# Editing an antibody Fv against a peptidoglycan binding-like domain

The target is a peptidoglycan binding-like domain-containing protein from Alphaproteobacteria.

Target sequence: MTRLTKPVGQAVQNQPGDARYVQFLLNEWRALRGMEALAVDGIVGPLTNAAIRAFQQAETGLVDGQVDRDGPSIKKLEALHIATIVAHVNPIDPYSIHSGLPPVLGTLTPERMADHYLDELRKAQG

Starting Fv, numbered sequentially along each chain: VH: EVQLVQSGAEVKKPGESLKISCRGSGYTFTDSFIGWVRQMPGKGLEWMGIIYPGNSGTRYSPSFQGQVTISADKSINTAYLQWSSLKASDTAMYYCARKPTRKQIGELGKDYWGQGTLVTVSS VL: DIQMTQSPSSLSASVGDRVTITCRASQSDYSVVNWYQQKPGKTPKLLIYADFFLGSGVPSRFSGSGSGTDFTLTISSLQPEDFATYYCQQESIFYPSSFGQGTKVEIK

The predicted pose of the binder on its target:
């Protein structure tokens, strides 16, 4: 299950919140490749479309310029984001990496914390 | 270049103590995790635990909690794996590995391993 | 805690064969799976991280896939240098990491 509400990219009706979310996730991948970050502005222009296609060519093998709601692009991007959280968590407080707040004990099960982080990231971009 | 250099092979008797080391160089030691992995002869890899030298925080596998101590001395860029009383079943190769943190997102696809320390515990 | 059950424990294949190795996690969610290769007498080498991504310098014949609790390493065309033992590893936000028991790949 992914956190997009609508597709993002070429030849679709881009919603700004979804576009910012995809731009943020692409920036994690772009950092791995030593590429400049995209503006996280919710505007899907030539730079964002080129970034989507570059990611797809490198990582998915299906280059259609569209990050579909439950497609391979968004699944790979979200897995990478979870890996960045894991790289932060052990042995650091997992909840504070985005908010600066202490752990929310008793509010969420461990199984829900990764979903919580992705949901909060999506909302912040939204 | 990033290197992890481990202390030399050890031959010990049951009941003896032991502390083996893993020295990191070529990177900021306090910015990465150091993990420890056991491999018994002819067997697979076993995750033992991890330390963040930046704050000395540790996490252990349940199988190793209370059986070993993981520590670090950041003044000499060195992590340690330590037993207070060795058993014959501790005979194994022990690896340290650097794991990137979120401060090093560009390093997620890279790993660095020490050369291993062979520990032999025999009567 | 999350246990990783890897299969098969060993296999024999010819150069050029497509090889598939699987791991099943005892729980889903909140983790990613890495894959390692280890040749006899050598340190392990990262092949795949975050379920899908090639490690640095890893040939494109290696790929990772999976969802839920089921994960797969695929070698699209086995080469002589791919004789090795392969391990999956889960890394979790909340649970200690763990490895699968390994899959030995022998070249015929």
């Amino acid at each position: 299950m992914t956190r997009l509400t609508k597709p993002v990219g070429q030849a679709v009706q881009n919603q700004p919140g979804d576009a910012r979310y995809v731009q943020f996730l692409l920036n994690e991948w772009r950092a791995l490749r030593g590429m400049e970050a995209l503006a996280v502005d919710g505007i899907v222009g030539p730079l964002t479309n080129a970034a989507i296609r570059a990611f797809q060519q490198a990582e998915t093998g299906l280059v259609d310029g569209q990050v579909d709601r439950d497609g391979p692009s968004i699944k790979k991007l979200e897995a990478l984001h979870i890996a960045t959280i894991v790289a932060h968590v052990n042995p650091i407080d997992p909840y504070s990496i985005h908010s600066g707040l202490p752990p929310v004990l008793g509010t969420l099960t461990p199984e829900r914390m990764a979903d919580h982080y992705l949901d909060e990231l999506r909302k912040a971009q939204g | 270049e990033v290197q992890l250099v481990q202390s030399g092979a050890e031959v010990k008797k049951p009941g003896e103590s032991l502390k083996i080391s893993c020295r990191g160089s070529g990177y900021t030691f306090t910015d990465s995790f150091i993990g420890w992995v056991r491999q018994m002869p002819g067997k697979g890899l076993e995750w033992m635990g991890i330390i963040y030298p930046g704050n000395s925080g540790t996490r252990y596998s349940p199988s190793f909690q209370g059986q070993v101590t993981i520590s670090a001395d950041k003044s000499i860029n060195t992590a340690y794996l330590q037993w207070s009383s060795l058993k014959a079943s501790d005979t194994a190769m022990y690896y340290c590995a650097r794991k990137p943190t979120r401060k090093q997102i560009g390093e997620l696809g890279k790993d660095y391993w020490g050369q291993g320390t062979l520990v032999t515990v025999s009567s | 805690d999350i246990q990783m059950t890897q299969s098969p424990s060993s296999l024999s294949a010819s150069v050029g064969d497509r090889v598939t190795i699987t791991c099943r996690a005892s729980q889903s969610d909140y983790s990613v799976v890495n894959w390692y290769q280890q040749k006899p007498g050598k340190t392990p080498k990262l092949l795949i991280y975050a379920d899908f991504f090639l490690g640095s310098g890893v040939p494109s014949r290696f790929s990772g896939s999976g969802s839920g609790t089921d994960f797969t390493l695929t070698i699209s065309s086995l080469q002589p240098e791919d004789f090795a033992t392969y391990y999956c590893q889960q890394e979790s936000i909340f649970y200690p990491s763990s490895f699968g028991q390994g899959t030995k790949v022998e070249i015929k």

All structures and binding changes described here are computational predictions, and none was checked by measurement.

## Trial 1: VH I105D + G106P

With VH I105D + G106P, both in CDR-H3, the design ranked lower than the starting baseline. VH Ile105 had rested against target Glu28 and Thr84, while VH Gly106 grazed Ala31 and Leu32. The variant had no reliable pose, so its contacts could not explain the drop. Neither edit was kept.

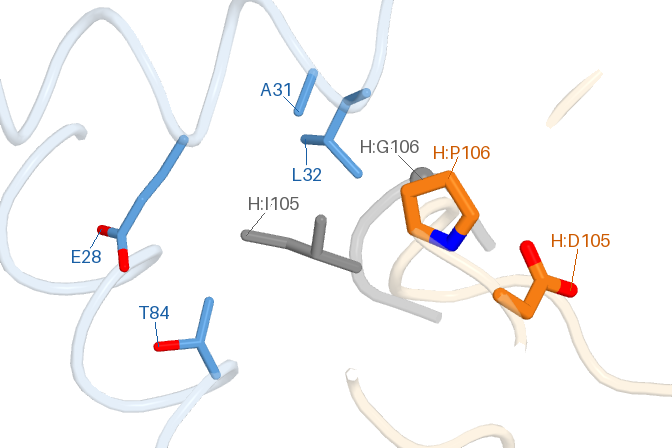
VH I105D + G106P overlaid on the earlier pose near target Glu28, Ala31, Leu32 and Thr84, with old side chains gray, new ones orange and target residues blue. Here and below, any dashes link polar atoms that lie close in one sampled model; the discussion ignores those that don't recur across predictions.

## Trial 2: VH G106P + G109F + VL F94Y

Predicted affinity rose with VH G106P + G109F + VL F94Y, which became the baseline. In CDR-H3, Gly109 had made no lasting contact, whereas Phe109 lay against target Leu32, Leu80, Ala83 and Thr84. VH Pro106 only brushed Leu32. In CDR-L3, Tyr94 retained target Pro94, Pro110 and Met113 and added target Tyr95. Covering a largely nonpolar patch with VH Phe109 is a plausible cause, but no edit was isolated.

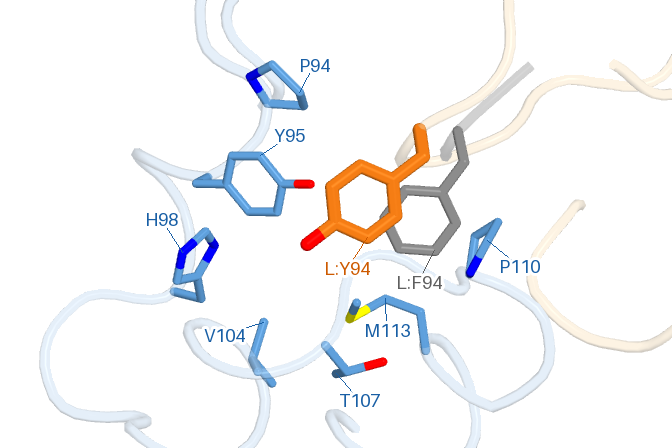
VL F94Y with target Pro94, Tyr95, Pro110 and Met113.

## Trial 3: VH G57A + R102F + VL A50S

The combination VH G57A + R102F + VL A50S ranked far lower and was dropped. VH Arg102 in CDR-H3 had leaned on target Thr84 and His88. VH Gly57 in CDR-H2 had skimmed target Ile92, and VL Ala50 in CDR-L2 had skimmed Ala79, Leu80 and Ala83. No dependable pose emerged, leaving the cause open.

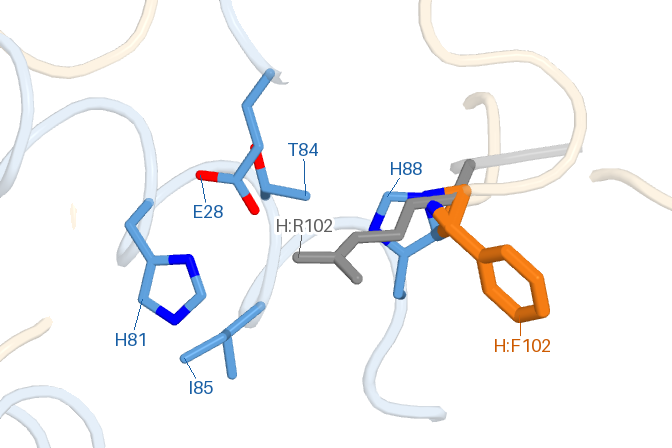
VH R102F near target Thr84 and His88.

## Trial 4: VH T101S + VL D51T

VH T101S + VL D51T ranked higher, and both edits were carried forward. VH residue 101 in CDR-H3 hardly touched target Ala87 in either form. In CDR-L2, Thr51 gave up the contact of Asp51 with target Ala79. Meanwhile VL Ala50 gained target Leu80, and VL Tyr30 formed a hydrogen bond to target Asp115. Removing a charge beside a nonpolar surface may have helped, though the edits were not separated.

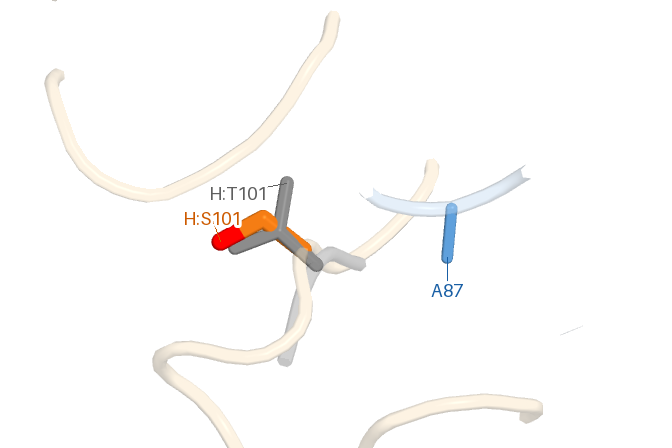
VH T101S beside target Ala87.

## Trial 5: VL F53I

Predicted affinity fell sharply with VL F53I, so phenylalanine stayed. This CDR-L2 ring had spanned target Phe55, Glu59, Lys76 and Leu80, while isoleucine only grazed Trp29 and Glu59. VH Phe109 also lost target Leu80 and Ala83. Hydrophobicity alone was apparently insufficient, and the site probably needs the reach and flat face of a ring.

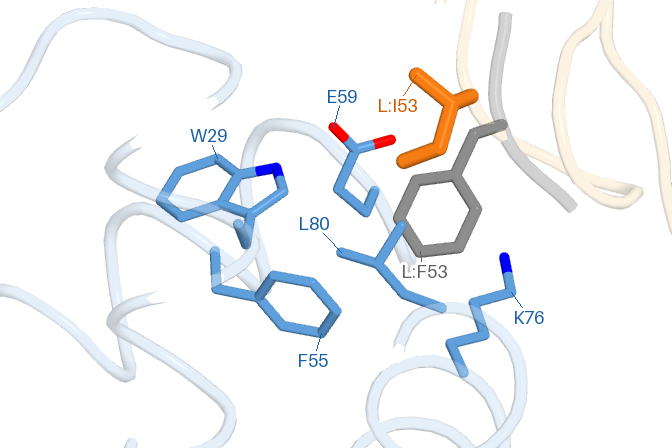
VL F53I among target Trp29, Phe55, Glu59, Lys76 and Leu80.

## Trial 6: VH I105D

On its own, VH I105D ranked higher and entered the baseline. Ile105 had contacted target Ala31, whereas Asp105 barely reached Leu32. Nearby, VH Ser101 gained a backbone hydrogen bond to target His88, and VH Lys103 replaced Arg102 against that histidine. The benefit therefore seems indirect, perhaps a resettling of CDR-H3. Both edits from trial 1 were now in the baseline, suggesting that their effect depended on the surrounding residues.

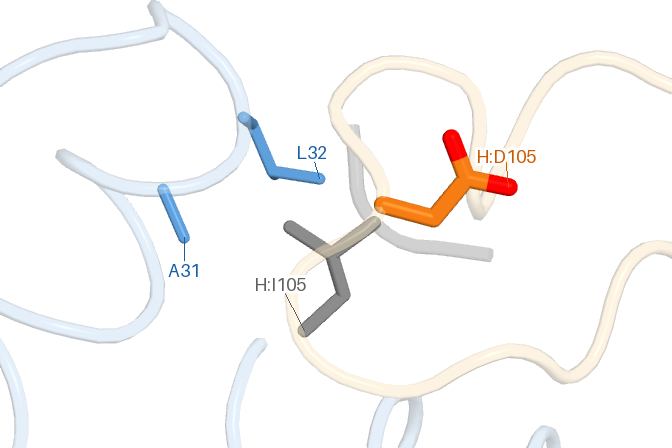
VH I105D near target Ala31 and Leu32.

## Trial 7: VH F33Y

VH F33Y left predicted affinity essentially unchanged and was not adopted. In CDR-H1, Phe33 had covered target Val89, Asn90 and Pro91. Tyrosine kept Pro91 and hydrogen-bonded to His98 and the Val89 backbone. The new bonds may only have offset the lost packing and the cost of taking a hydroxyl out of water.

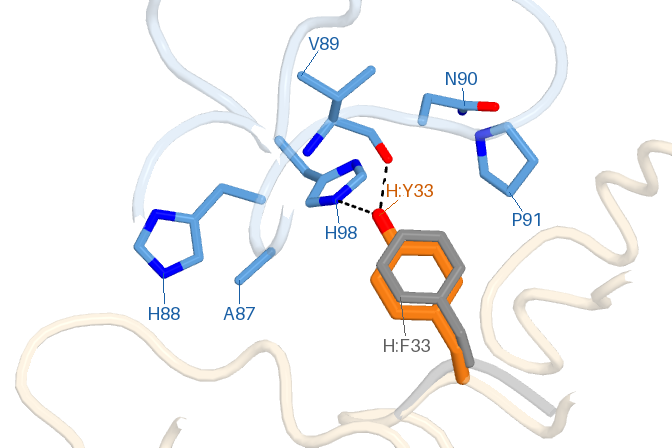
VH F33Y with target Val89, Asn90, Pro91 and His98.

## Trial 8: VH F33H + K103D + VL Y30F

A steep fall in predicted affinity followed VH F33H + K103D + VL Y30F, and all were discarded. Besides altering the VH ring against target Pro91, they removed VH Lys103, which had touched target His88 and Ser99 and hydrogen-bonded to the His98 backbone. Aspartate is shorter and cannot act as a similar donor. VL Tyr30 in CDR-L1, against target Pro110, Glu111 and Ala114, lost its hydroxyl. Without a trustworthy pose, no edit could be singled out.

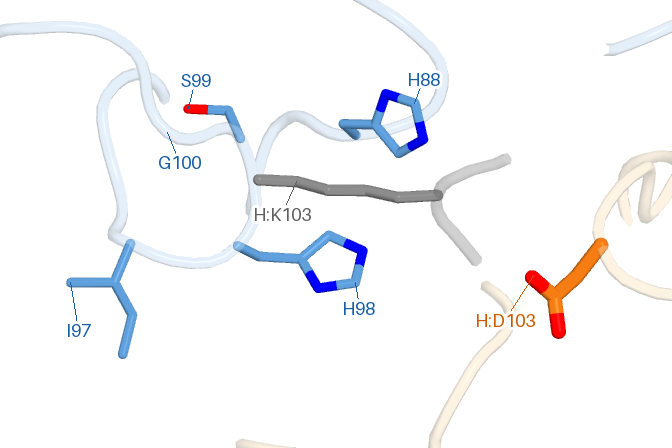
VH K103D overlaid on the earlier pose near target His88, His98 and Ser99.

## Trial 9: VL F52N

VL F52N ranked much lower and was rejected. In CDR-L2, Phe52 had lain across target Lys76 and Ala79. Asparagine kept Lys76 and added a backbone hydrogen bond to it, but lost Ala79. VL Val32 and Ala50 also lost contacts along the same helix. One polar bond was apparently a poor trade for broad nonpolar coverage.

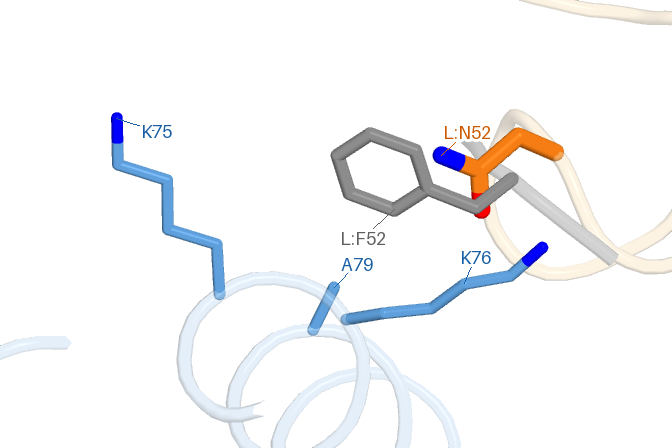
VL F52N beside target Lys75, Lys76 and Ala79.

## Trial 10: VH F109L

With VH F109L the design ranked about level, and the baseline stood. Leucine held target Leu32 but not Leu80 or Ala83, while VH Gln104 picked up target Glu28 and Leu32. A ring thus seems optional here, perhaps because CDR-H3 can rearrange to compensate.

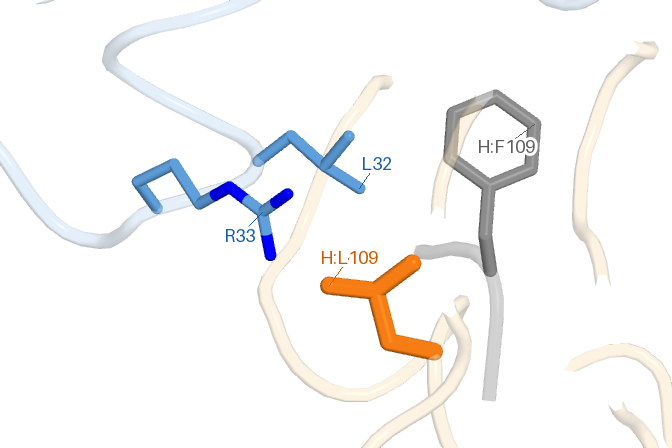
VH F109L near target Leu32 and Arg33, with the old binder overlaid on the new pose.

## Trial 11: VL S28R

VL S28R made no appreciable difference to predicted affinity and was left out. Both serine and arginine at this CDR-L1 position only brushed target Glu111. No salt bridge appeared despite the opposite charges, possibly because the position is too peripheral.

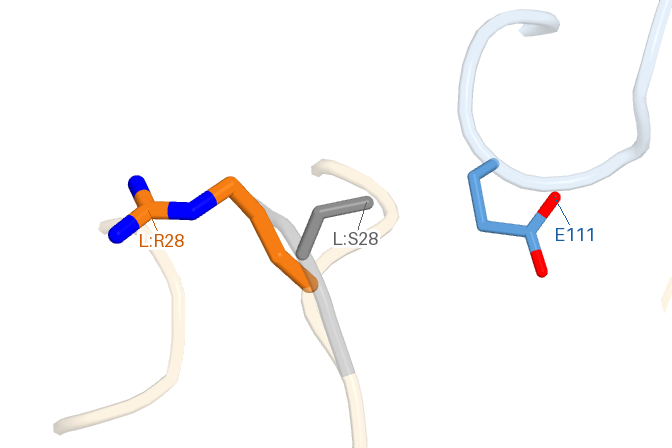
VL S28R near target Glu111.

## Trial 12: VH Y52R + F109R

Predicted affinity fell with VH Y52R + F109R, so neither was retained. In CDR-H2, Tyr52 had rested on target Pro91, but arginine made only glancing contact with His88, Ile92 and His98. VH Arg109 kept target Leu32, lost Leu80 and Ala83, and came close to the like-charged Arg33. Lost ring packing and charge repulsion could both have contributed.

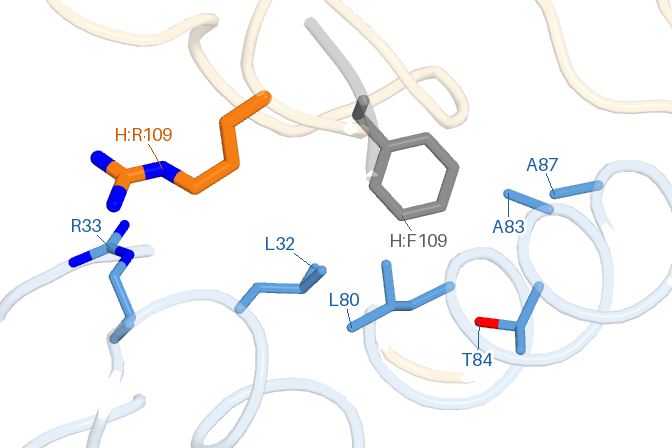
VH F109R with target Leu32, Arg33, Leu80 and Ala83.

## Trial 13: VL I93W

The VL I93W variant ranked lower and was set aside. In CDR-L3, Ile93 had nestled against target Ile85, Met113 and Tyr117. Tryptophan exchanged Ile85 for Val86 and Val89, while VL Glu91 lost target Val86 and VL Val32 lost Ala79. The bulkier side chain may have displaced its neighbours.

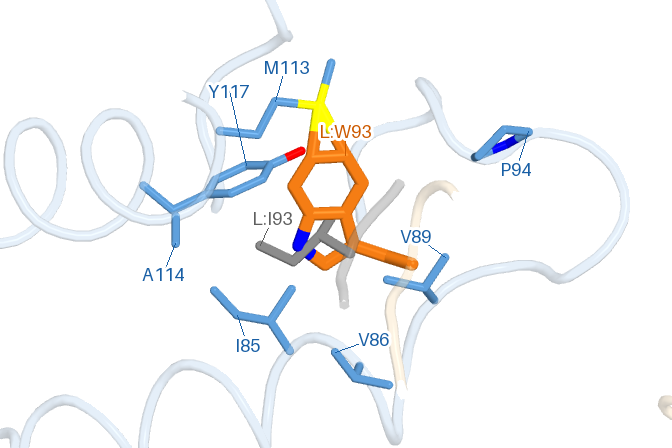
VL I93W among target Ile85, Val86, Val89, Met113 and Tyr117.

## Trial 14: VH F109Y + VL V32M

Together, VH F109Y + VL V32M ranked far lower and were not kept. VH Tyr109 retained target Leu32 and hydrogen-bonded to the Ala83 backbone, but no longer packed against Leu80 or Ala83. In CDR-L1, Met32 touched the same target residues as valine: Ala79, Ile82 and Ala83. Both edits added bulk near Ala83, so crowding is possible, though the contacts do not clearly explain so large a drop.

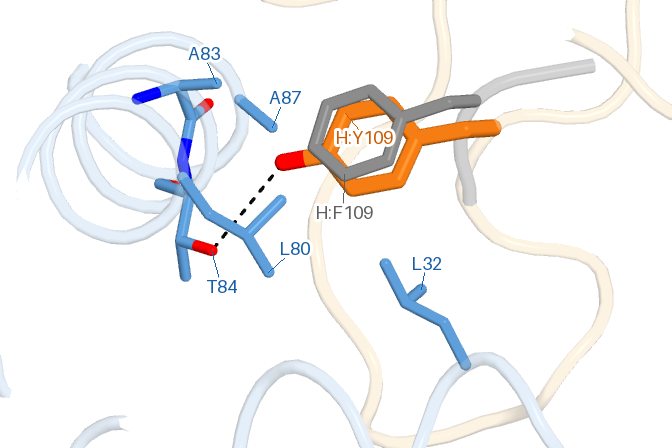
VH F109Y with target Leu32, Leu80 and Ala83.

## Trial 15: VH G57R + T58S + L108Y

Predicted affinity dropped heavily with VH G57R + T58S + L108Y, leaving the baseline in place. In CDR-H2, Gly57 and Thr58 had skimmed target Pro91 and Ile92. Arg57 now pressed against Ile92, which Ser58 only grazed. In CDR-H3, Leu108 had contacted target Thr84, Ala87 and His88. Tyrosine exchanged His88 for Leu32 and hydrogen-bonded to the Thr84 backbone. These mostly added contacts do not account for the loss.

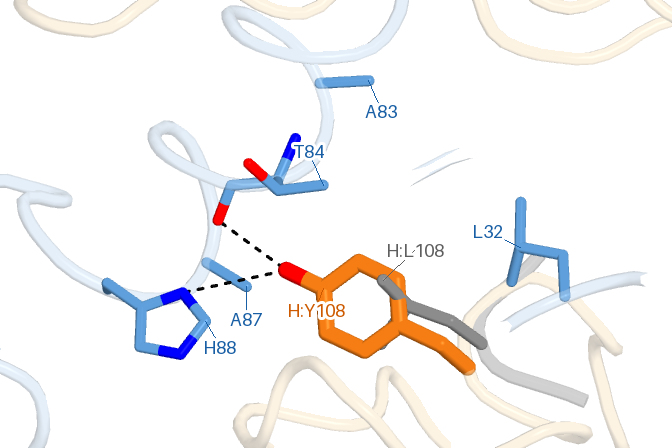
VH L108Y with target Leu32, Thr84, Ala87 and His88.

## The final design and what the target wants

The best design came from trial 6 and ranked far higher than the start, with a confidently modelled interface. It carried VH T101S + I105D + G106P + G109F and VL D51T + F94Y.

Final sequence: VH: EVQLVQSGAEVKKPGESLKISCRGSGYTFTDSFIGWVRQMPGKGLEWMGIIYPGNSGTRYSPSFQGQVTISADKSINTAYLQWSSLKASDTAMYYCARKPSRKQDPELFKDYWGQGTLVTVSS VL: DIQMTQSPSSLSASVGDRVTITCRASQSDYSVVNWYQQKPGKTPKLLIYATFFLGSGVPSRFSGSGSGTDFTLTISSLQPEDFATYYCQQESIYYPSSFGQGTKVEIK

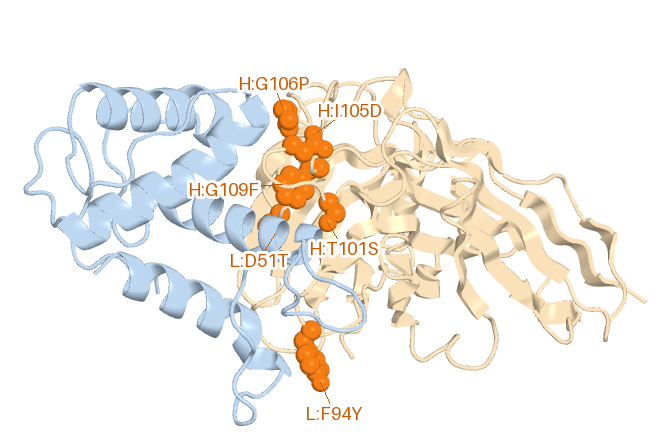
The final complex, with the target pale blue, the binder pale orange and side chains that differ from the start as orange spheres.

The predictions favor nonpolar coverage of the target helix running from Lys76 to His88. The clearest preferences are for phenylalanine at VL 52, over target Lys76 and Ala79, and at VL 53, against Phe55 and Leu80. VL 93 suits isoleucine better than tryptophan, and VH 109 accepts phenylalanine or leucine against target Leu32.

Around target Pro91, VH 33 takes phenylalanine or tyrosine. Near target His88, the favored CDR-H3 makes backbone-directed hydrogen bonds through Ser101 and Lys103, with aspartate preferred to isoleucine at 105 in this setting. VH Tyr52 and Leu108 and VL Tyr30 and Val32 also carry the interface, but were changed only alongside other edits.

The predictions argue against shrinking the CDR-L2 rings, adding bulk at VL 93 and, more tentatively, placing positive charge beside target Arg33. They also give no support to trading nonpolar packing for an extra hydrogen bond.